Side-chain edits in a minibinder against acyl carrier protein

The target is a bacterial acyl carrier protein.

Target sequence: MSEPLKEFDLLATLSELLRVSEAEIQSDTNLIELGLDSISLMRLTGRLRQVGIEVNFAQLMNSPTFSSWQTIIFNAKALA

Starting binder: SLSLGEIAALQFLDRYKKESPDEQRDFVEMMGANLKNEIRAAKIEGPDSPNVRFAKAFLGVVREEDPAAFEAFQAVL

The two are predicted to dock like this:
């Protein structure tokens, strides 16, 4: 089975941007409350764009949990 | 009391104002790409969508706090 869903490691990227361990990021973790700001989010969306994944900035901010972002990114990869 | 777009703009400007002119240009281009995505989404969701409100709030704060930055955004949007 190919691994298109693992082309972008969201957990590792968030750990890097937030400067926290991956263990501190759980499914229901609110990433904005954990410290993600608009600059870090701008960098995240920039990295996603580099691998062909276009996501909506406001959508991420409106649903700021790790699980929500996994779903948003997964759905963005599925665009026709 | 502040909307997500207003908060994002204040965070953006706090970093933006500390950057060199070259880095400022890069910041505007990167955030401008995000705002274009919000505006494009409005064609599907309508003019009162959360995406449109975000972009309007963001740019409103930039216009009030840093008119030169606002002009730079207008050039890329």
């Amino acid at each position: 089975m190919s691994e298109p869903l693992k082309e972008f490691d969201l957990l590792a990227t968030l750990s890097e941007l937030l400067r926290v361990s991956e263990a501190e990021i759980q499914s229901d973790t609110n990433l904005i409350e954990l410290g993600l700001d608009s600059i870090s989010l701008m960098r995240l969306t920039g990295r996603l764009r580099q691998v062909g994944i276009e996501v909506n900035f406001a959508q991420l901010m409106n649903s700021p949990t790790f699980s929500s972002w996994q779903t948003i990114i997964f759905n963005a990869k599925a665009l026709a | 009391s502040l909307s997500l777009g207003e908060i994002a703009a204040l965070q953006f400007l706090d970093r933006y104002k500390k950057e060199s002119p070259d880095e400022q240009r890069d910041f505007v281009e990167m955030m401008g790409a995000n705002l274009k995505n919000e505006i494009r989404a409005a064609k599907i969701e309508g003019p009162d969508s959360p995406n449109v409100r975000f972009a309007k709030a963001f740019l409103g704060v930039v216009r009030e706090e840093d008119p030169a930055a606002f002009e730079a955004f207008q050039a890329v949007l």

All structures here are computed, so every effect on binding is a prediction rather than a measurement.

The first mutant is M31→W/F54→L. Binder M31 rests against target M42 and F57, and binder F54 against target F57, A58 and M61. The pair is a predicted loss, and the start remains the working design. The mutant cannot be placed reliably on the target; crowding at 31 or reduced packing at 54 could be responsible.

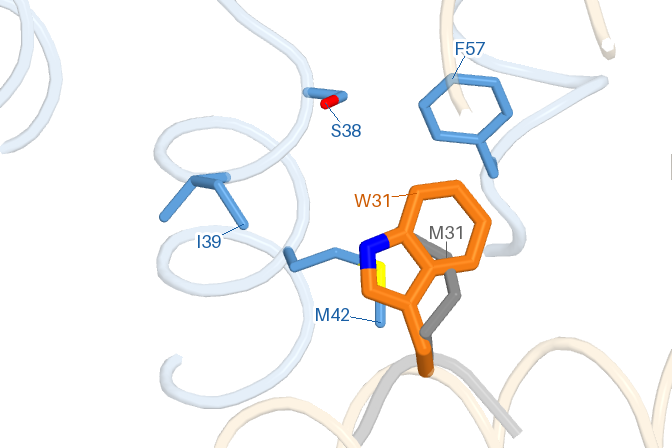
M31→W near target M42 and F57, with the old side chain gray, the new one orange and target residues blue. Dashes in these pictures mark polar contacts in a single prediction; the description keeps to bonds found in a majority of the models.

R15→I replaces a helix 1 arginine that lies against target I39, close to the like charge of R43. It underperforms in silico and is dropped. No dependable binding mode emerges, but the arginine's reach toward I39 may be worth more than relief from repulsion.

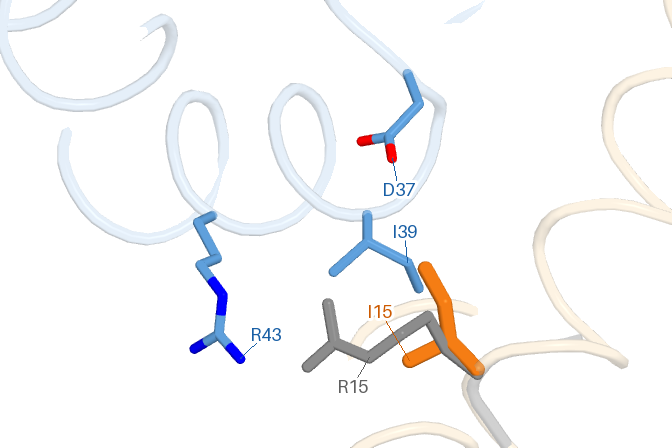
R15→I, overlaid on the earlier pose, with target D37, I39 and R43.

On helix 2, N37→I replaces an asparagine that hydrogen-bonds to target E54. This is a predicted gain and enters the working design. The isoleucine packs against target E54 and N56, while binder A33 meets target R49 and binder R40 forms a salt bridge with E54. The benefit probably comes partly through these neighbors.

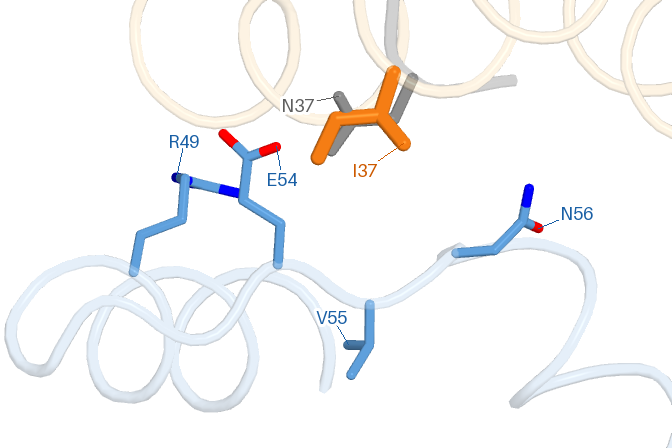
N37→I with target R49, E54 and N56.

F27→M swaps the helix 2 ring lying on target I39 and M42 for a flexible chain. Predicted binding is essentially unchanged, so F27 stays. Methionine only grazes those residues, and binder A8 loses its packing with target M61. With no evident penalty, the ring seems dispensable.

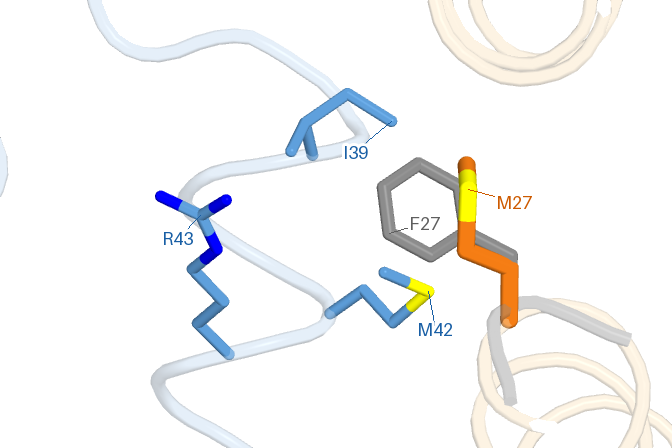
F27→M with target I39, M42 and R43.

F27→M/P50→L repeats that edit and also replaces a helix 3 proline that has no lasting contact with the target. The result is a large predicted gain, and both edits are kept. M27 again only brushes the surface, but L50 reaches target A58 and N62. Since F27→M alone is neutral, the leucine is the likely source, extending the packed surface along helix 3.

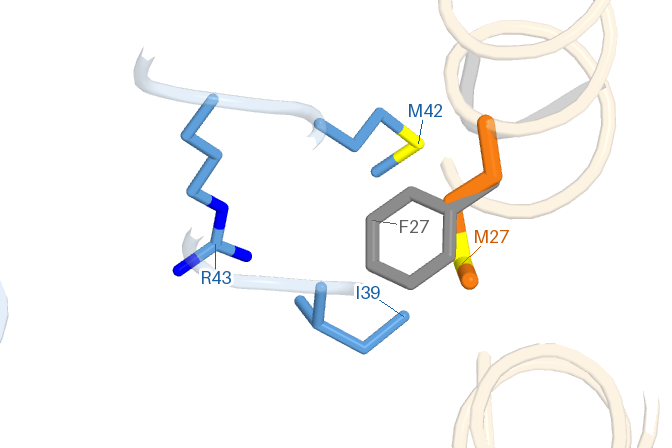
F27→M in the double mutant, with target I39, M42 and R43.

I37→N puts asparagine back where isoleucine leans on target E54. The reversion is a poorer predicted binder, and I37 stays. The hydrogen bond to E54 returns, but the salt bridge from binder R40 disappears, apparently an unfavorable exchange.

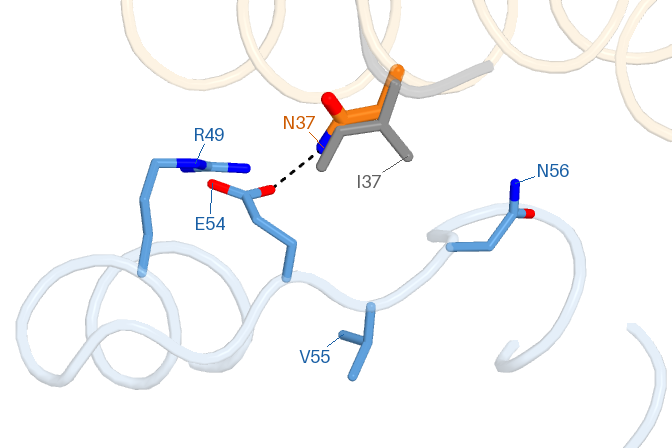
I37→N with target R49, E54 and N56.

In E23→R/F54→W, the helix 2 glutamate has no persistent target partner, while the phenylalanine covers target F57, A58 and M61. The mutant underperforms badly in silico and is discarded. Its placement is uncertain. An indole may be too bulky for that nonpolar patch, though the charge reversal could also contribute.

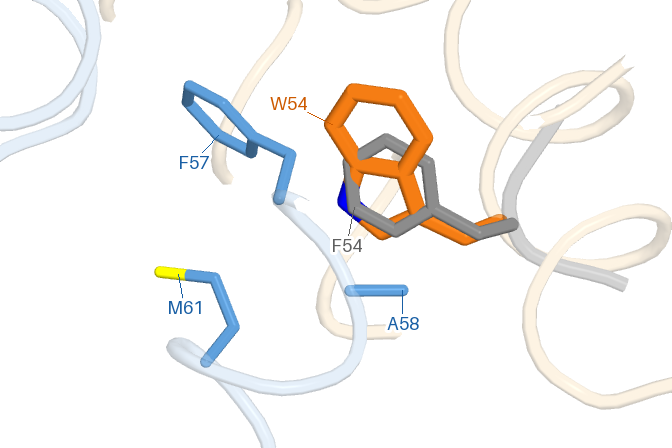
F54→W with target F57, A58 and M61.

A8→T/N34→F alters two helices. Binder A8 has a backbone hydrogen bond to target S38 and touches M61; binder N34 hydrogen-bonds to target T45 and R49 and lies against F57. A large predicted loss follows, and neither edit is kept. There is no reliable complex to inspect, but phenylalanine cannot replace the amide's hydrogen bonds, and a branched threonine may crowd the alanine's site.

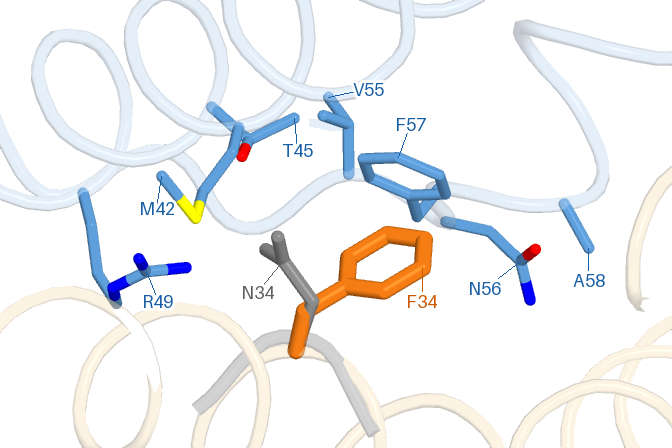
N34→F, overlaid on the earlier pose, with target T45, R49 and F57.

M30→N/I37→N puts amides in place of the helix 2 side chains touching target M42 and E54, respectively. It is a poorer predicted binder and is set aside. N30 still touches M42 and hydrogen-bonds to its backbone and to target R49, N37 bonds to the target V55 backbone, and binder M27 settles against M42. Yet the binder's R40 salt bridge is lost again, so I37→N may be enough to explain the result.

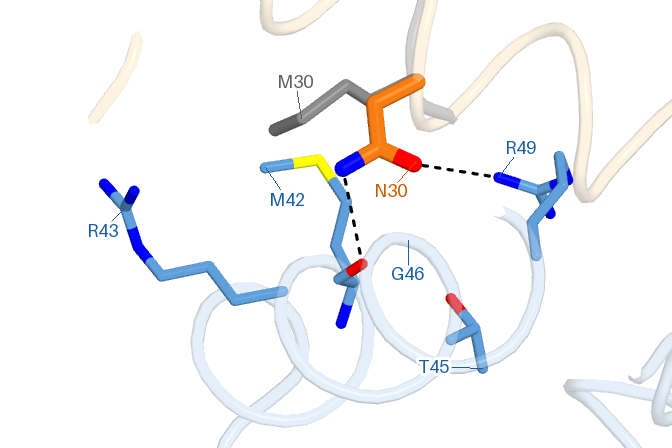
M30→N with target M42, T45 and R49.

L50→R introduces a charge where leucine contacts target A58 and N62. This gives a predicted loss, leaving L50 in place. Arginine keeps only the N62 contact, which suggests that covering the small, nonpolar A58 matters.

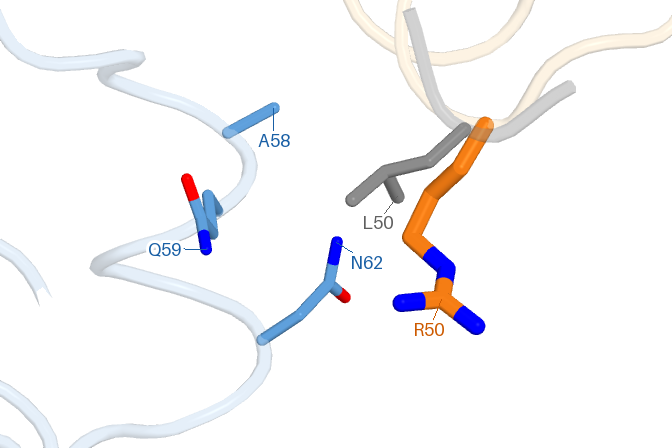
L50→R with target A58, Q59 and N62.

M31→Y/E38→Y puts two tyrosines on helix 2. Binder M31 touches target M42 and F57, while binder E38 rests on target A58 and hydrogen-bonds to the backbone of F57 and A58. The predicted loss is large, and both are dropped. No trustworthy arrangement results; either ring might obstruct the approach to F57.

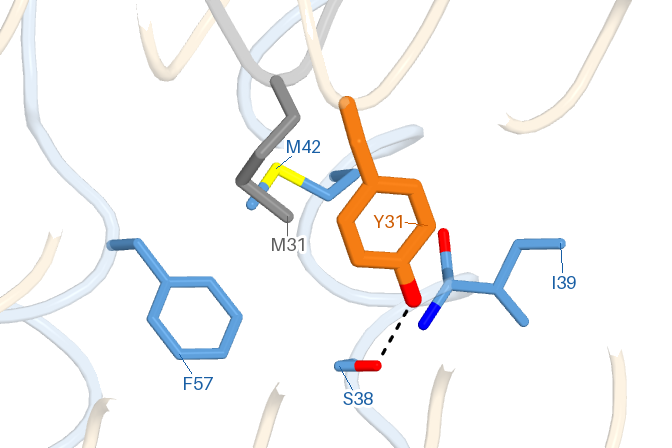
M31→Y with target S38, I39, M42 and F57.

M31→H changes only the methionine against target M42 and F57. The mutant is a far poorer predicted binder, so M31 stays. It too lacks a reliable position on the target. A rigid ring probably suits this greasy site less well than a pliable chain, consistent with the tryptophan and tyrosine mutants.

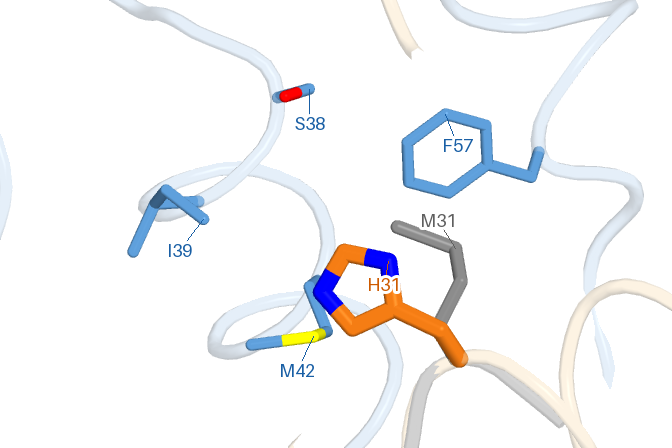
M31→H, overlaid on the earlier pose, with target M42 and F57.

A33→K/N51→Q lengthens an alanine touching target R49 and a helix 3 asparagine hydrogen-bonded to target N56. The pair underperforms in silico and is not retained. K33 still meets R49, and binder E38 gains packing with N56, but Q51 touches N56 without the hydrogen bond. That missing bond or the adjacent positive charges could be the cost.

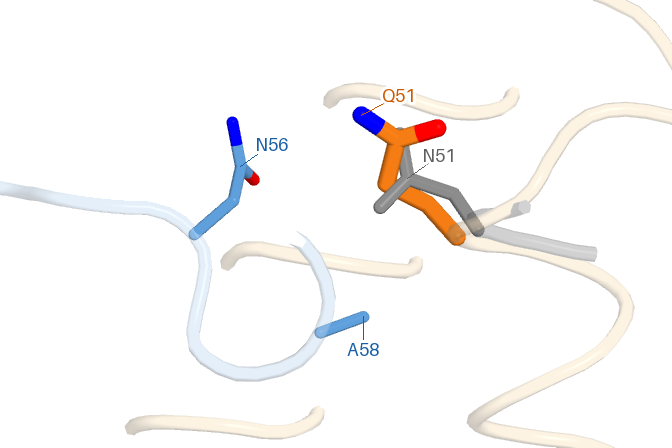
N51→Q with target N56 and A58.

E38→A trims away the glutamate that lies on target A58 and bonds to the backbone of F57 and A58. It outperforms the working design in silico and is adopted. Alanine only skims target N56, and binder F54 loses contact with target M61, so the contacts do not explain the predicted gain. Perhaps burying the carboxylate costs more than its hydrogen bonds repay.

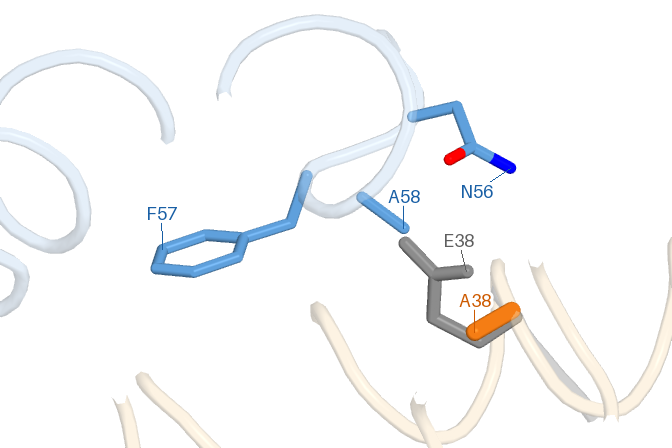
E38→A with target N56, F57 and A58.

N34→W puts an indole in place of the helix 2 amide that bonds to target T45 and R49 and rests on F57. This brings a large predicted loss, and N34 stays. The complex is too uncertain to read, but tryptophan probably crowds the site and cannot reproduce both hydrogen bonds. The earlier mutant with phenylalanine here fits the same explanation.

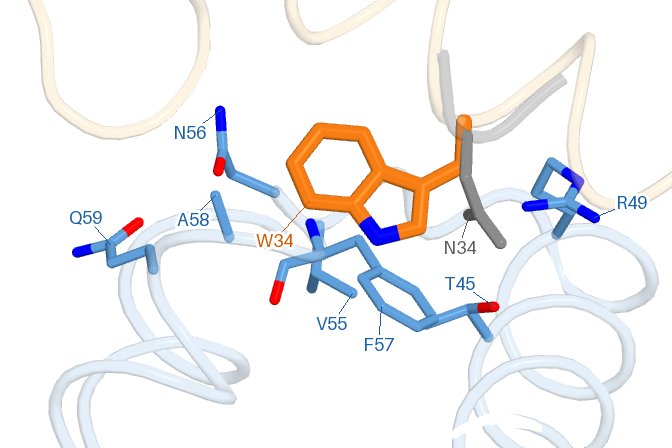
N34→W, overlaid on the earlier pose, with target T45, R49 and F57.

F12→Y/V52→G adds a hydroxyl to the helix 1 ring on target M42 and removes a helix 3 side chain with no regular target contact. This is a better predicted binder, and both edits carry forward. Y12 keeps the M42 contact and adds a backbone hydrogen bond to target S38, binder M27 now packs against M42, and G52 makes no lasting contact. Neither edit is tested alone, so the credit cannot be divided.

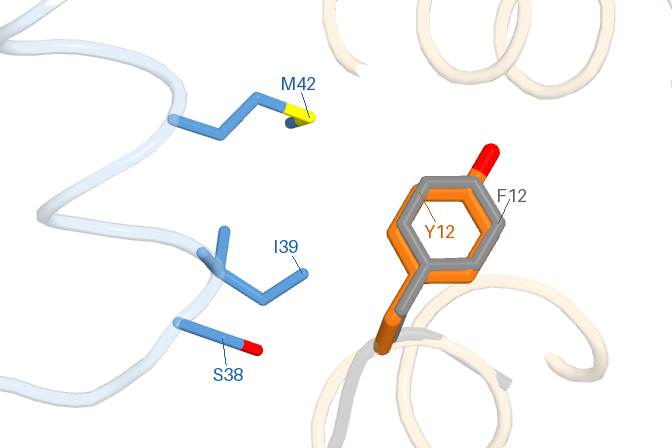
F12→Y with target S38, I39 and M42.

L50→H places an imidazole where leucine covers target A58 and N62. Predicted binding holds about level, and the working design keeps L50. Histidine retains both contacts and hydrogen-bonds to the A58 backbone. Binder I37 and F54 pick up target N56 and M61, respectively, while binder M30 loses a backbone hydrogen bond to target R49. These changes appear to balance, with A58 still covered.

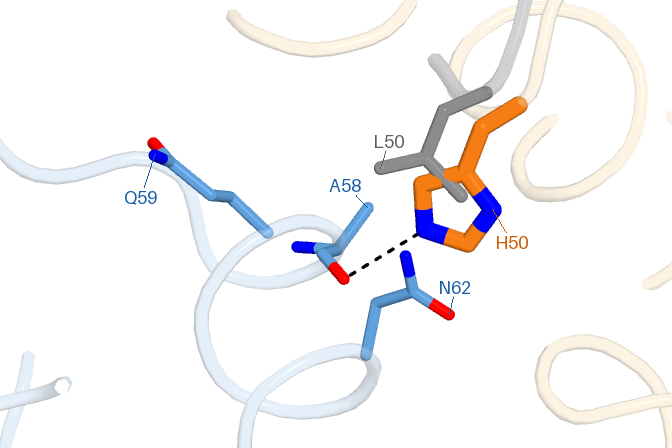
L50→H with target A58, Q59 and N62.

The best design overall carries F12→Y/F27→M/N37→I/E38→A/P50→L/V52→G. It is a far better predicted binder than the start, with a confidently modeled interface.

Final binder: SLSLGEIAALQYLDRYKKESPDEQRDMVEMMGANLKIAIRAAKIEGPDSLNGRFAKAFLGVVREEDPAAFEAFQAVL

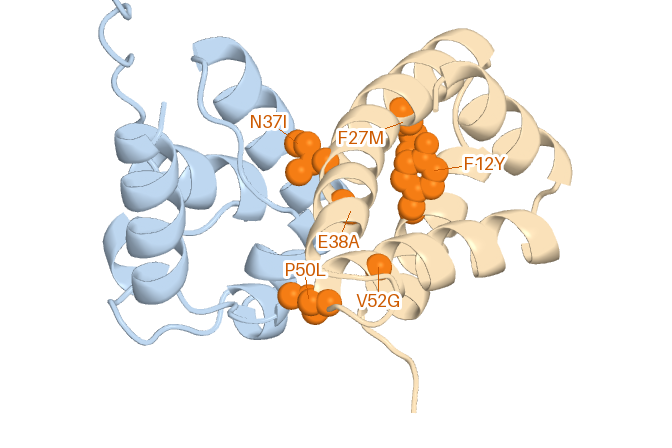
The final complex, with the target pale blue, the binder pale orange and the side chains that differ from the start as orange spheres.

Against this target, the predictions favor close nonpolar packing over M42, F57, A58 and M61, bordered by a few polar contacts. On the binder, that means a flexible methionine at 31 and a phenylalanine at 54 against target F57, with Y12, M27 and M30 gathered on target M42 and L4 and A8 on target M61. Binder position 50 does best with a side chain that covers target A58 as well as N62, as leucine and histidine do.

The preferred polar residues on the binder are asparagine at 34, bonding to target T45 and R49, arginine at 15, reaching target I39, and possibly asparagine at 51, bonding to target N56. Hydrogen bonds are not always an advantage, however. Isoleucine is favored over asparagine at 37, where it accompanies the salt bridge from binder R40 to target E54, and alanine over glutamate at 38.

The predictions argue most strongly against aromatic rings at binder positions 31 and 34, and also against arginine at 50 and isoleucine at 15. Resizing binder F54, branching at 8 and placing a positive charge at 33 beside target R49 deserve caution too, though each is seen only alongside another edit.